The target was a MOSC domain-containing protein from Eubacteriales, and the sequence used may represent a single domain of it. The binding site lay across several strands and their adjoining loops, where isoleucines sat among charged and polar side chains.

The target sequence was: MQSGYVESLQIQRKKGQPFECVTFVELEAGKGIAGDCHALGGEKQIALISSKSKQWIRKQETEGLCFRKFQENIVTQGIDYTLLNEGDILITDQAAIEIGPYTKRCFPECILRQTDRPCVLTSGTCFGKVIKSGKIQIGEQIRHIE

The starting design, a helical minibinder of 77 residues, was: LSDYLMDRFRDDDRAEYVLAKLYAFVSRNGLNHDRLSRAEFDEVERALREEVRRRGGPDTAANLAAVDEIIAAIRAQ

All structures and changes in binding described here were computed, and none was confirmed by experiment. The binder met the site through its first two helices and nearby loops. Each new design was made from, and compared with, the best one so far, called the parent sequence.

The first design changed arginine 28 to glutamine in the binder's second helix, where the arginine formed a salt bridge with target Glu98. The predicted outcome for binding was a steep decline, and the binder could no longer be placed reliably on the target. Glutamine can form hydrogen bonds but is shorter and uncharged, so the loss of the ion pair was a likely cause. Arg28 was retained.

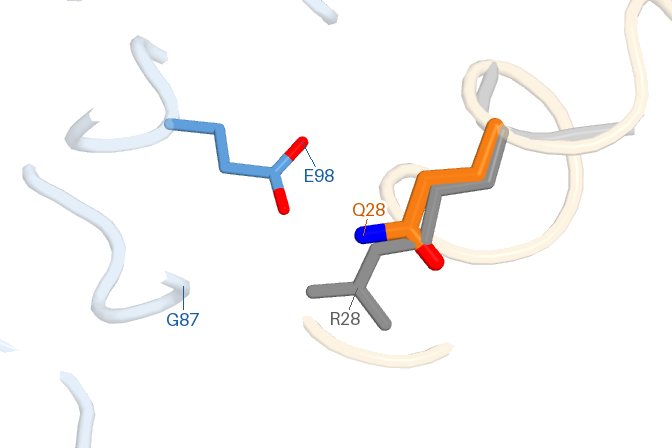
Arginine 28 to glutamine is overlaid on the parent's pose near target Gly87 and Glu98, with the old side chain gray, the new one orange and target residues blue. Here and below, any dashes link polar atoms that lie close in one sampled model; only those that persist from model to model count as bonds in the text.

The neighboring binder residue, which rested against target Ile131, was changed from serine 27 to aspartate. This mutation was computed to be a heavy loss for binding and was discarded. No dependable model of the complex emerged, but a carboxylate beside an isoleucine would probably have had to shed water without gaining a partner.

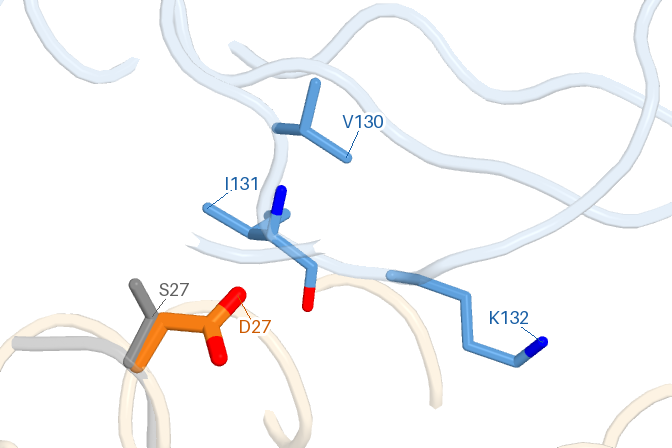
Serine 27 to aspartate is overlaid on the parent's pose beside target Val130, Ile131 and Lys132.

In the third helix, glutamate 43 to arginine reversed the charge of a residue that had no consistent contact with the target. The binder was predicted to bind about as readily as before. The arginine made no lasting contact either, which probably explained the indifference to charge, and the parent sequence stayed as it was.

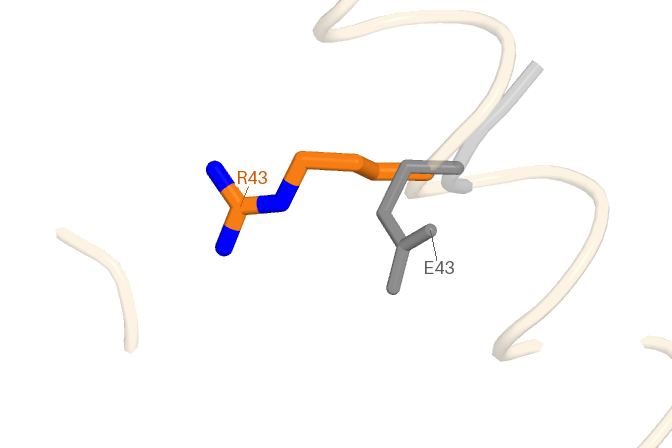
Glutamate 43 to arginine is shown, with no target residue near enough to be drawn.

Tyrosine 23 to phenylalanine removed the hydroxyl from a second-helix ring that lay against target Ile131 and Lys132. The modelled result was an improvement in binding. Phe23 kept both contacts, and the binder's loop residue His33 now also packed against target Lys132. A plain ring may have better suited the nonpolar surface offered by the isoleucine and the carbon chain of the lysine. This design became the parent sequence.

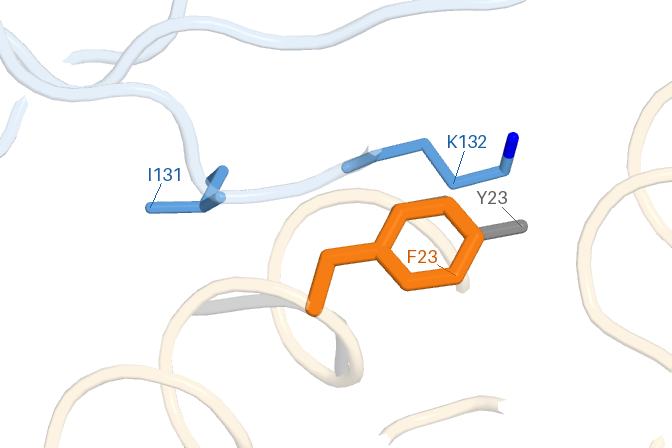
Tyrosine 23 to phenylalanine is shown with target Ile131 and Lys132.

In the first helix, methionine 6 to glutamine altered a side chain that nestled against target Ile91 and Gln94. The prediction was a large loss for binding, with the binder's placement left uncertain. The two side chains are similar in length, which suggested that the trouble lay in bringing a polar amide to a hydrophobic contact. Met6 was kept.

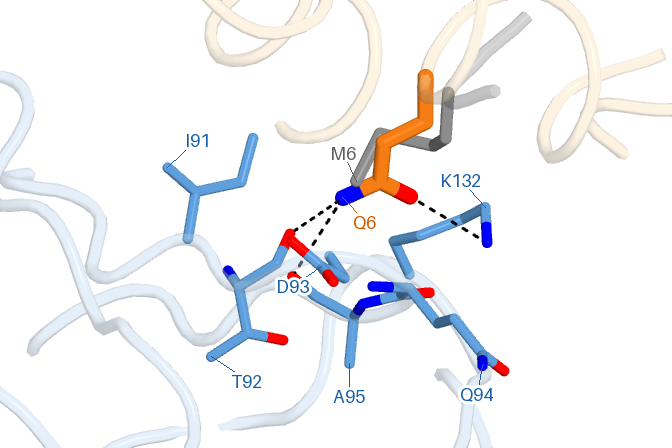
Methionine 6 to glutamine is shown among target Ile91, Thr92, Asp93, Gln94, Ala95 and Lys132.

The next design changed phenylalanine 23 to isoleucine, replacing the ring that covered target Ile131 and Lys132. The binder was now expected to bind far less readily, and it had no well-defined position on the target. Since both tyrosine and phenylalanine had been accommodated, hydrophobicity alone seemed insufficient. A shorter, branched side chain probably could not span the same surface, and Phe23 stayed.

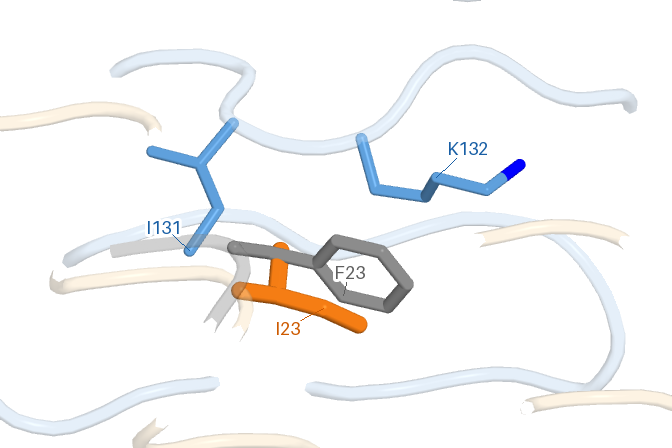
Phenylalanine 23 to isoleucine is shown beside target Ile131 and Lys132.

Arginine 10 to tyrosine fell in the loop between the first two helices, where the arginine paired with target Asp93. The computed outcome was a sharp decline in binding, with no trustworthy bound arrangement. Tyrosine can donate a hydrogen bond to a carboxylate but cannot balance its charge, a plausible reason for the decline. The mutation was dropped.

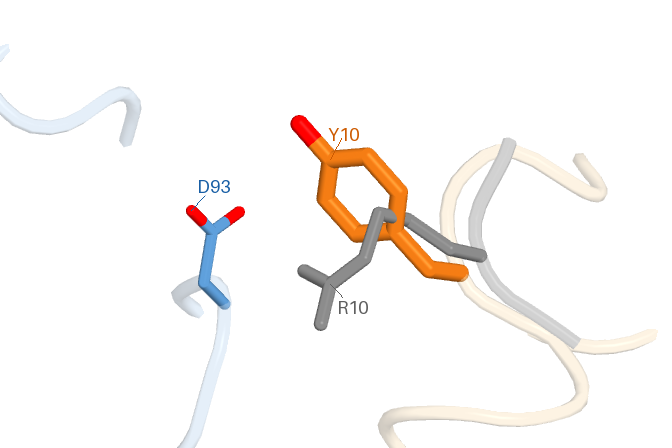
Arginine 10 to tyrosine is superimposed on the parent's pose near target Asp93.

Aspartate 3 to tyrosine changed a first-helix residue that formed a salt bridge with target Lys132. This amounted to a major loss in predicted binding, and the geometry of the complex was unresolved. Asp3, which was retained, probably satisfied the charged tip of that lysine while binder Phe23 packed along it.

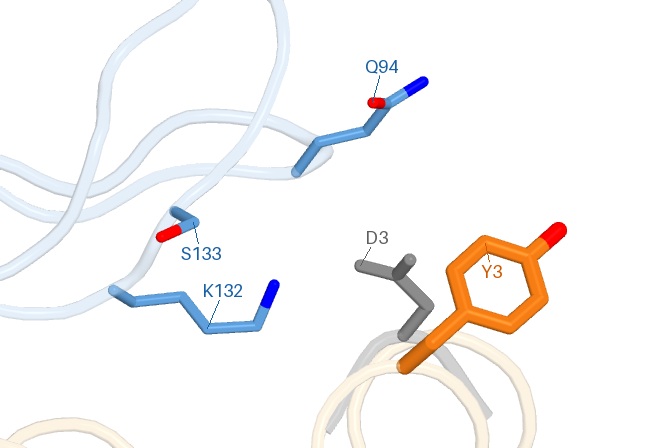
Aspartate 3 to tyrosine is shown with target Gln94, Lys132 and Ser133.

In the second helix, lysine 21 to tyrosine replaced a residue that was hydrogen bonded to the backbone of target Glu146. The resulting binder was predicted to engage the target much less readily, and its new contacts could not be assigned. A flexible, positively charged lysine may have reached this acidic end of the target chain in a way that a rigid ring could not. Lys21 remained.

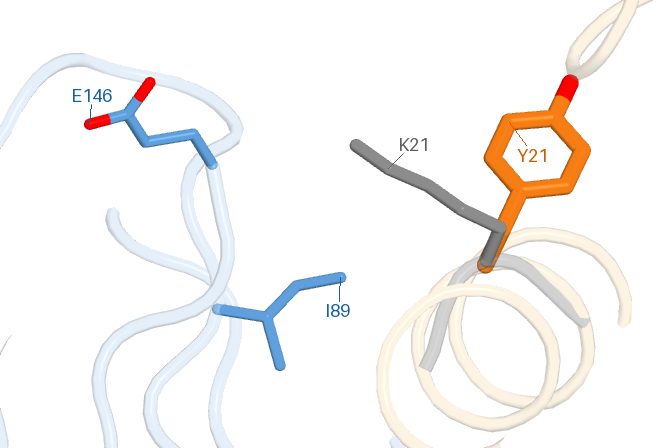
Lysine 21 to tyrosine is overlaid on the parent's pose near target Ile89 and Glu146.

Two second-helix mutations were then combined, glutamate 16 to glycine and serine 27 to glutamine. The glutamate lay against target Ile91, Arg143 and Ile145 and formed a salt bridge with that arginine, while the serine touched target Ile131. The predicted outcome was a severe decline in binding, without a credible placement, and neither mutation was kept. Glycine removes the side chain and tends to destabilize helices, while glutamine may have crowded the target, but their effects could not be separated.

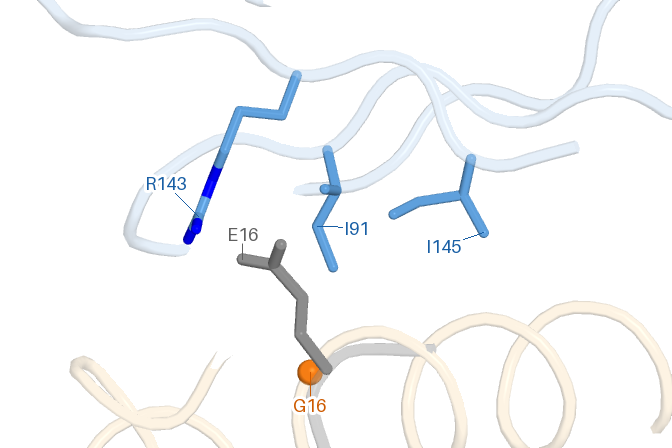
Glutamate 16 to glycine is superimposed on the parent's pose with target Ile91, Arg143 and Ile145.

Tyrosine 17 to histidine exchanged one ring for another where the second helix leaned on target Ile145. By computation, this was a large loss for binding, and it left the binder's position in doubt. The smaller, more polar histidine was probably a poorer cover for the isoleucine. Tyr17 was preserved.

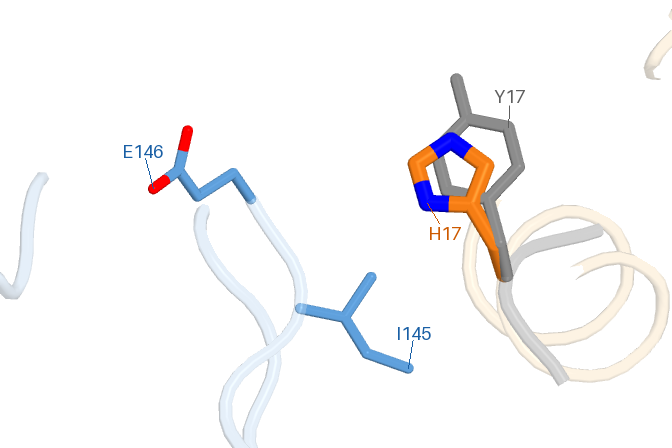
Tyrosine 17 to histidine is shown beside target Ile145 and Glu146.

Another design paired arginine 10 to histidine with alanine 24 to valine. The loop arginine formed the salt bridge to target Asp93, whereas the second-helix alanine only grazed target Ile89 and Ile131. This binder was expected to bind much less readily and gave no reliable complex, so it was set aside. Histidine is short and mostly neutral, and the earlier tyrosine result made the missing charge a reasonable suspect. The effect of valine alone remained unknown.

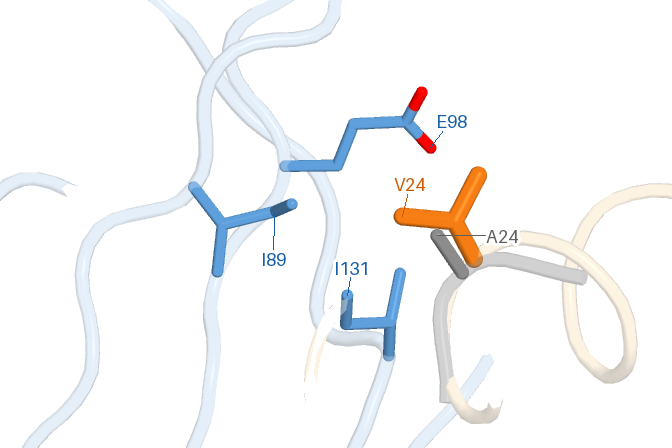
Alanine 24 to valine is shown with target Ile89, Glu98 and Ile131.

Alanine 20 to tyrosine enlarged a second-helix residue that sat against target Ile89 and Ile145. The modelled outcome for binding was a pronounced decline, with no convincing fit between the proteins. The alanine probably marked a close approach of the helix to the target, leaving too little room for a ring. The parent sequence was unchanged.

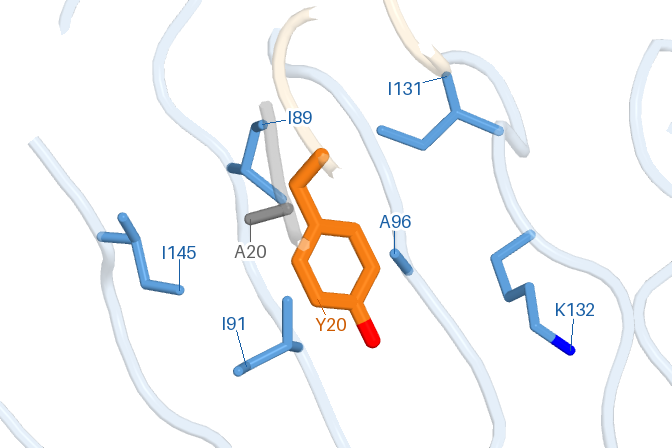
Alanine 20 to tyrosine is shown among target Ile89, Ile91, Ala96, Ile131, Lys132 and Ile145.

Methionine 6 to phenylalanine revisited the first-helix contact with target Ile91 and Gln94. The mutation registered as a heavy loss for predicted binding, yielded no secure placement and was rejected. Taken with the glutamine result, it suggested that the position needed a side chain that was both nonpolar and flexible enough to follow the target surface.

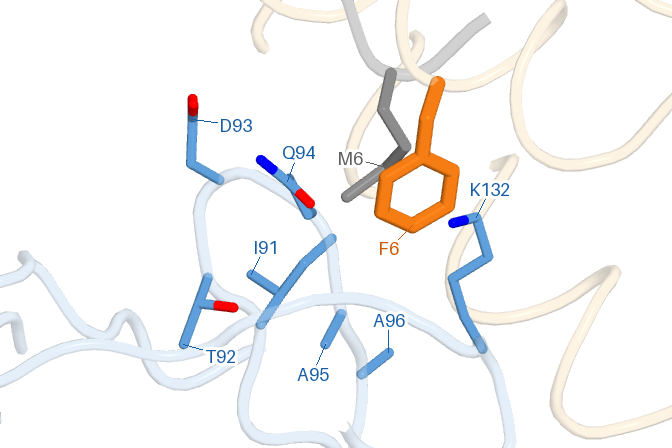
Methionine 6 to phenylalanine is shown among target Ile91, Thr92, Asp93, Gln94, Ala95, Ala96 and Lys132.

Near the start of the second helix, aspartate 13 to glutamate lengthened a side chain that formed a salt bridge with target Arg143. The binder was now predicted to bind more readily. Glu13 gave up that bridge and lay against target Met1, while binder Glu16 lost its packing against target Ile91 and Ile145. These contacts did not explain the gain, although glutamate's greater preference for helices may have contributed. The design, carrying Glu13 and Phe23, became the parent sequence.

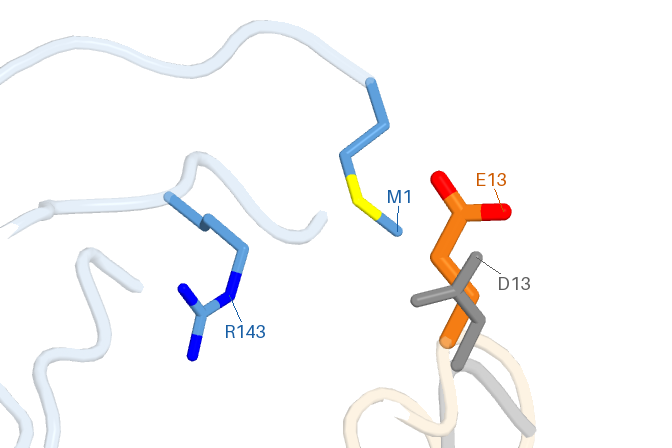
Aspartate 13 to glutamate is shown with target Met1 and Arg143.

Alanine 20 to glutamate replaced the methyl group that met target Ile89 and Ile145. The computed outcome was a steep fall in binding, and no bound orientation could be trusted. Like tyrosine, glutamate was probably too large, with the added cost of placing a charge among isoleucines. Ala20 was again retained.

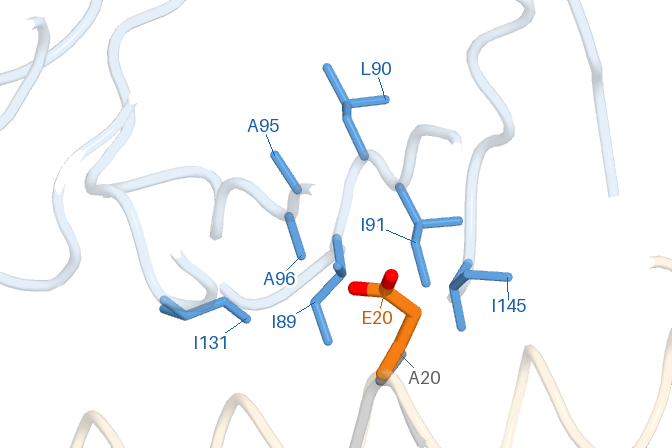
Alanine 20 to glutamate is overlaid on the parent's pose among target Ile89, Leu90, Ile91, Ala95, Ala96, Ile131 and Ile145.

Aspartate 11 to glycine was introduced together with alanine 24 to leucine. The aspartate, in a loop, had no persistent target contact, and the alanine only brushed target Ile89 and Ile131. The pair was a predicted gain for binding. Leu24 packed against target Ile89, Glu98 and Ile131, binder Glu16 regained its contact with target Ile91, and Gly11 formed no regular contact. Leucine plausibly filled space that alanine had left open, but glycine might also have eased the loop's turn, and neither was tested alone. Both joined the parent sequence.

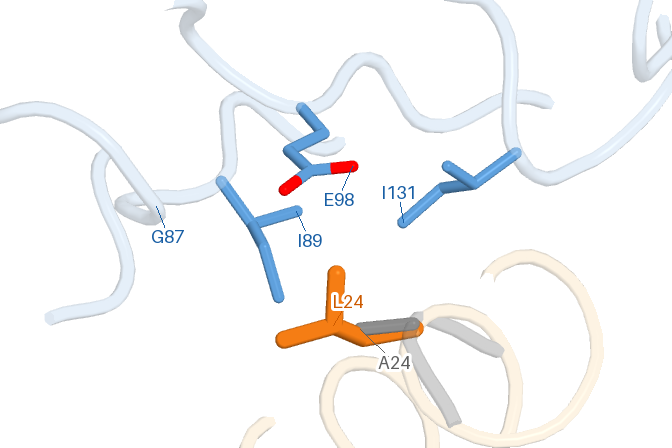
Alanine 24 to leucine is shown with target Gly87, Ile89, Glu98 and Ile131.

Arginine 10 to phenylalanine was then combined with alanine 20 to serine. In this parent, the arginine held target Asp93 through a salt bridge, packing and a hydrogen bond to its backbone, and the alanine still met target Ile89 and Ile145. The new binder was computed to bind far less readily. Phe10 lay against target Ile91, Thr92 and Asp93, and Ser20 kept the alanine's contacts. Binder Met6 also reached target Asp93, while binder Glu16 lost touch with target Ile91. The added packing apparently did not repay the loss of arginine's polar bonds, the cost of a hydroxyl among isoleucines, or both. Neither mutation was adopted.

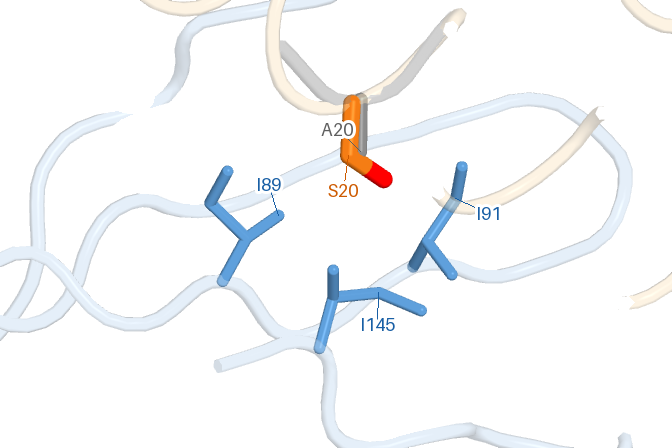
Alanine 20 to serine is shown beside target Ile89, Ile91 and Ile145.

Serine 2 to glycine removed a small side chain that touched target Lys132 from the beginning of the first helix. In the prediction, this made little difference to binding. Gly2 only skimmed the lysine, suggesting that the serine's contact had contributed little, and the parent sequence was kept.

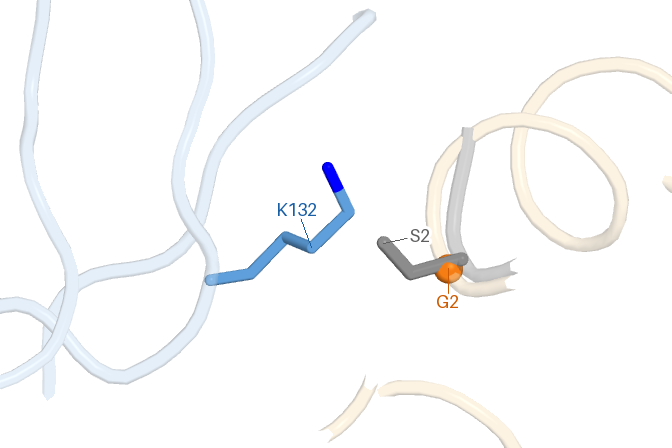
Serine 2 to glycine is shown next to target Lys132.

The best design overall carried aspartate 11 to glycine, aspartate 13 to glutamate, tyrosine 23 to phenylalanine and alanine 24 to leucine. Its predicted binding was far better than that of the starting design, and its interface was modelled with confidence.

Its sequence was: LSDYLMDRFRGDERAEYVLAKLFLFVSRNGLNHDRLSRAEFDEVERALREEVRRRGGPDTAANLAAVDEIIAAIRAQ

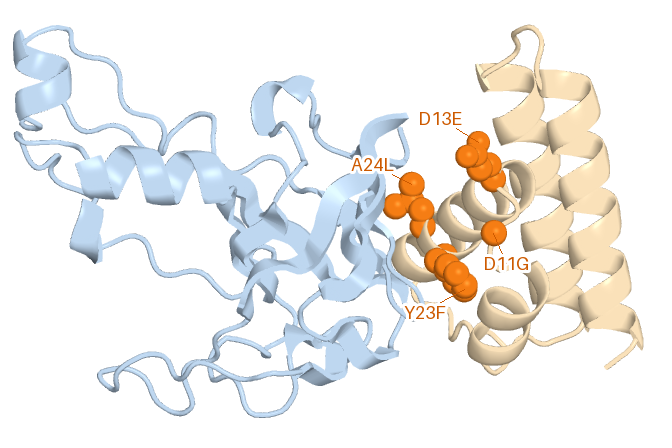
The whole final complex is shown with the target pale blue, the binder pale orange and the side chains that differ from the start as orange spheres.

The predictions favored a binder that covered target Ile89, Ile91, Ile131 and Ile145 with closely fitted, largely nonpolar side chains. On the binder, this meant a flexible methionine at position 6, tyrosine at 17, a small alanine at 20 and an aromatic ring at 23, preferably phenylalanine. Leucine at 24 extended that surface, although its benefit was seen only alongside glycine at 11, and a small, uncharged serine suited position 27.

Around this center, the predictions favored complementary charges: binder Asp3 with target Lys132, binder Arg10 with target Asp93, and binder Arg28 with target Glu98, together with the hydrogen bond from binder Lys21 to the backbone of target Glu146. Binder Glu16 paired with target Arg143, though it was never mutated alone. Glutamate was preferred at binder position 13 despite a lost salt bridge, and positions 2 and 43 tolerated the changes tried. The changes to avoid, by these predictions, were neutral replacements at binder positions 3, 10, 21 and 28, added polarity or charge against the target's isoleucines, and rings where the binder's Met6 and Ala20 already fitted.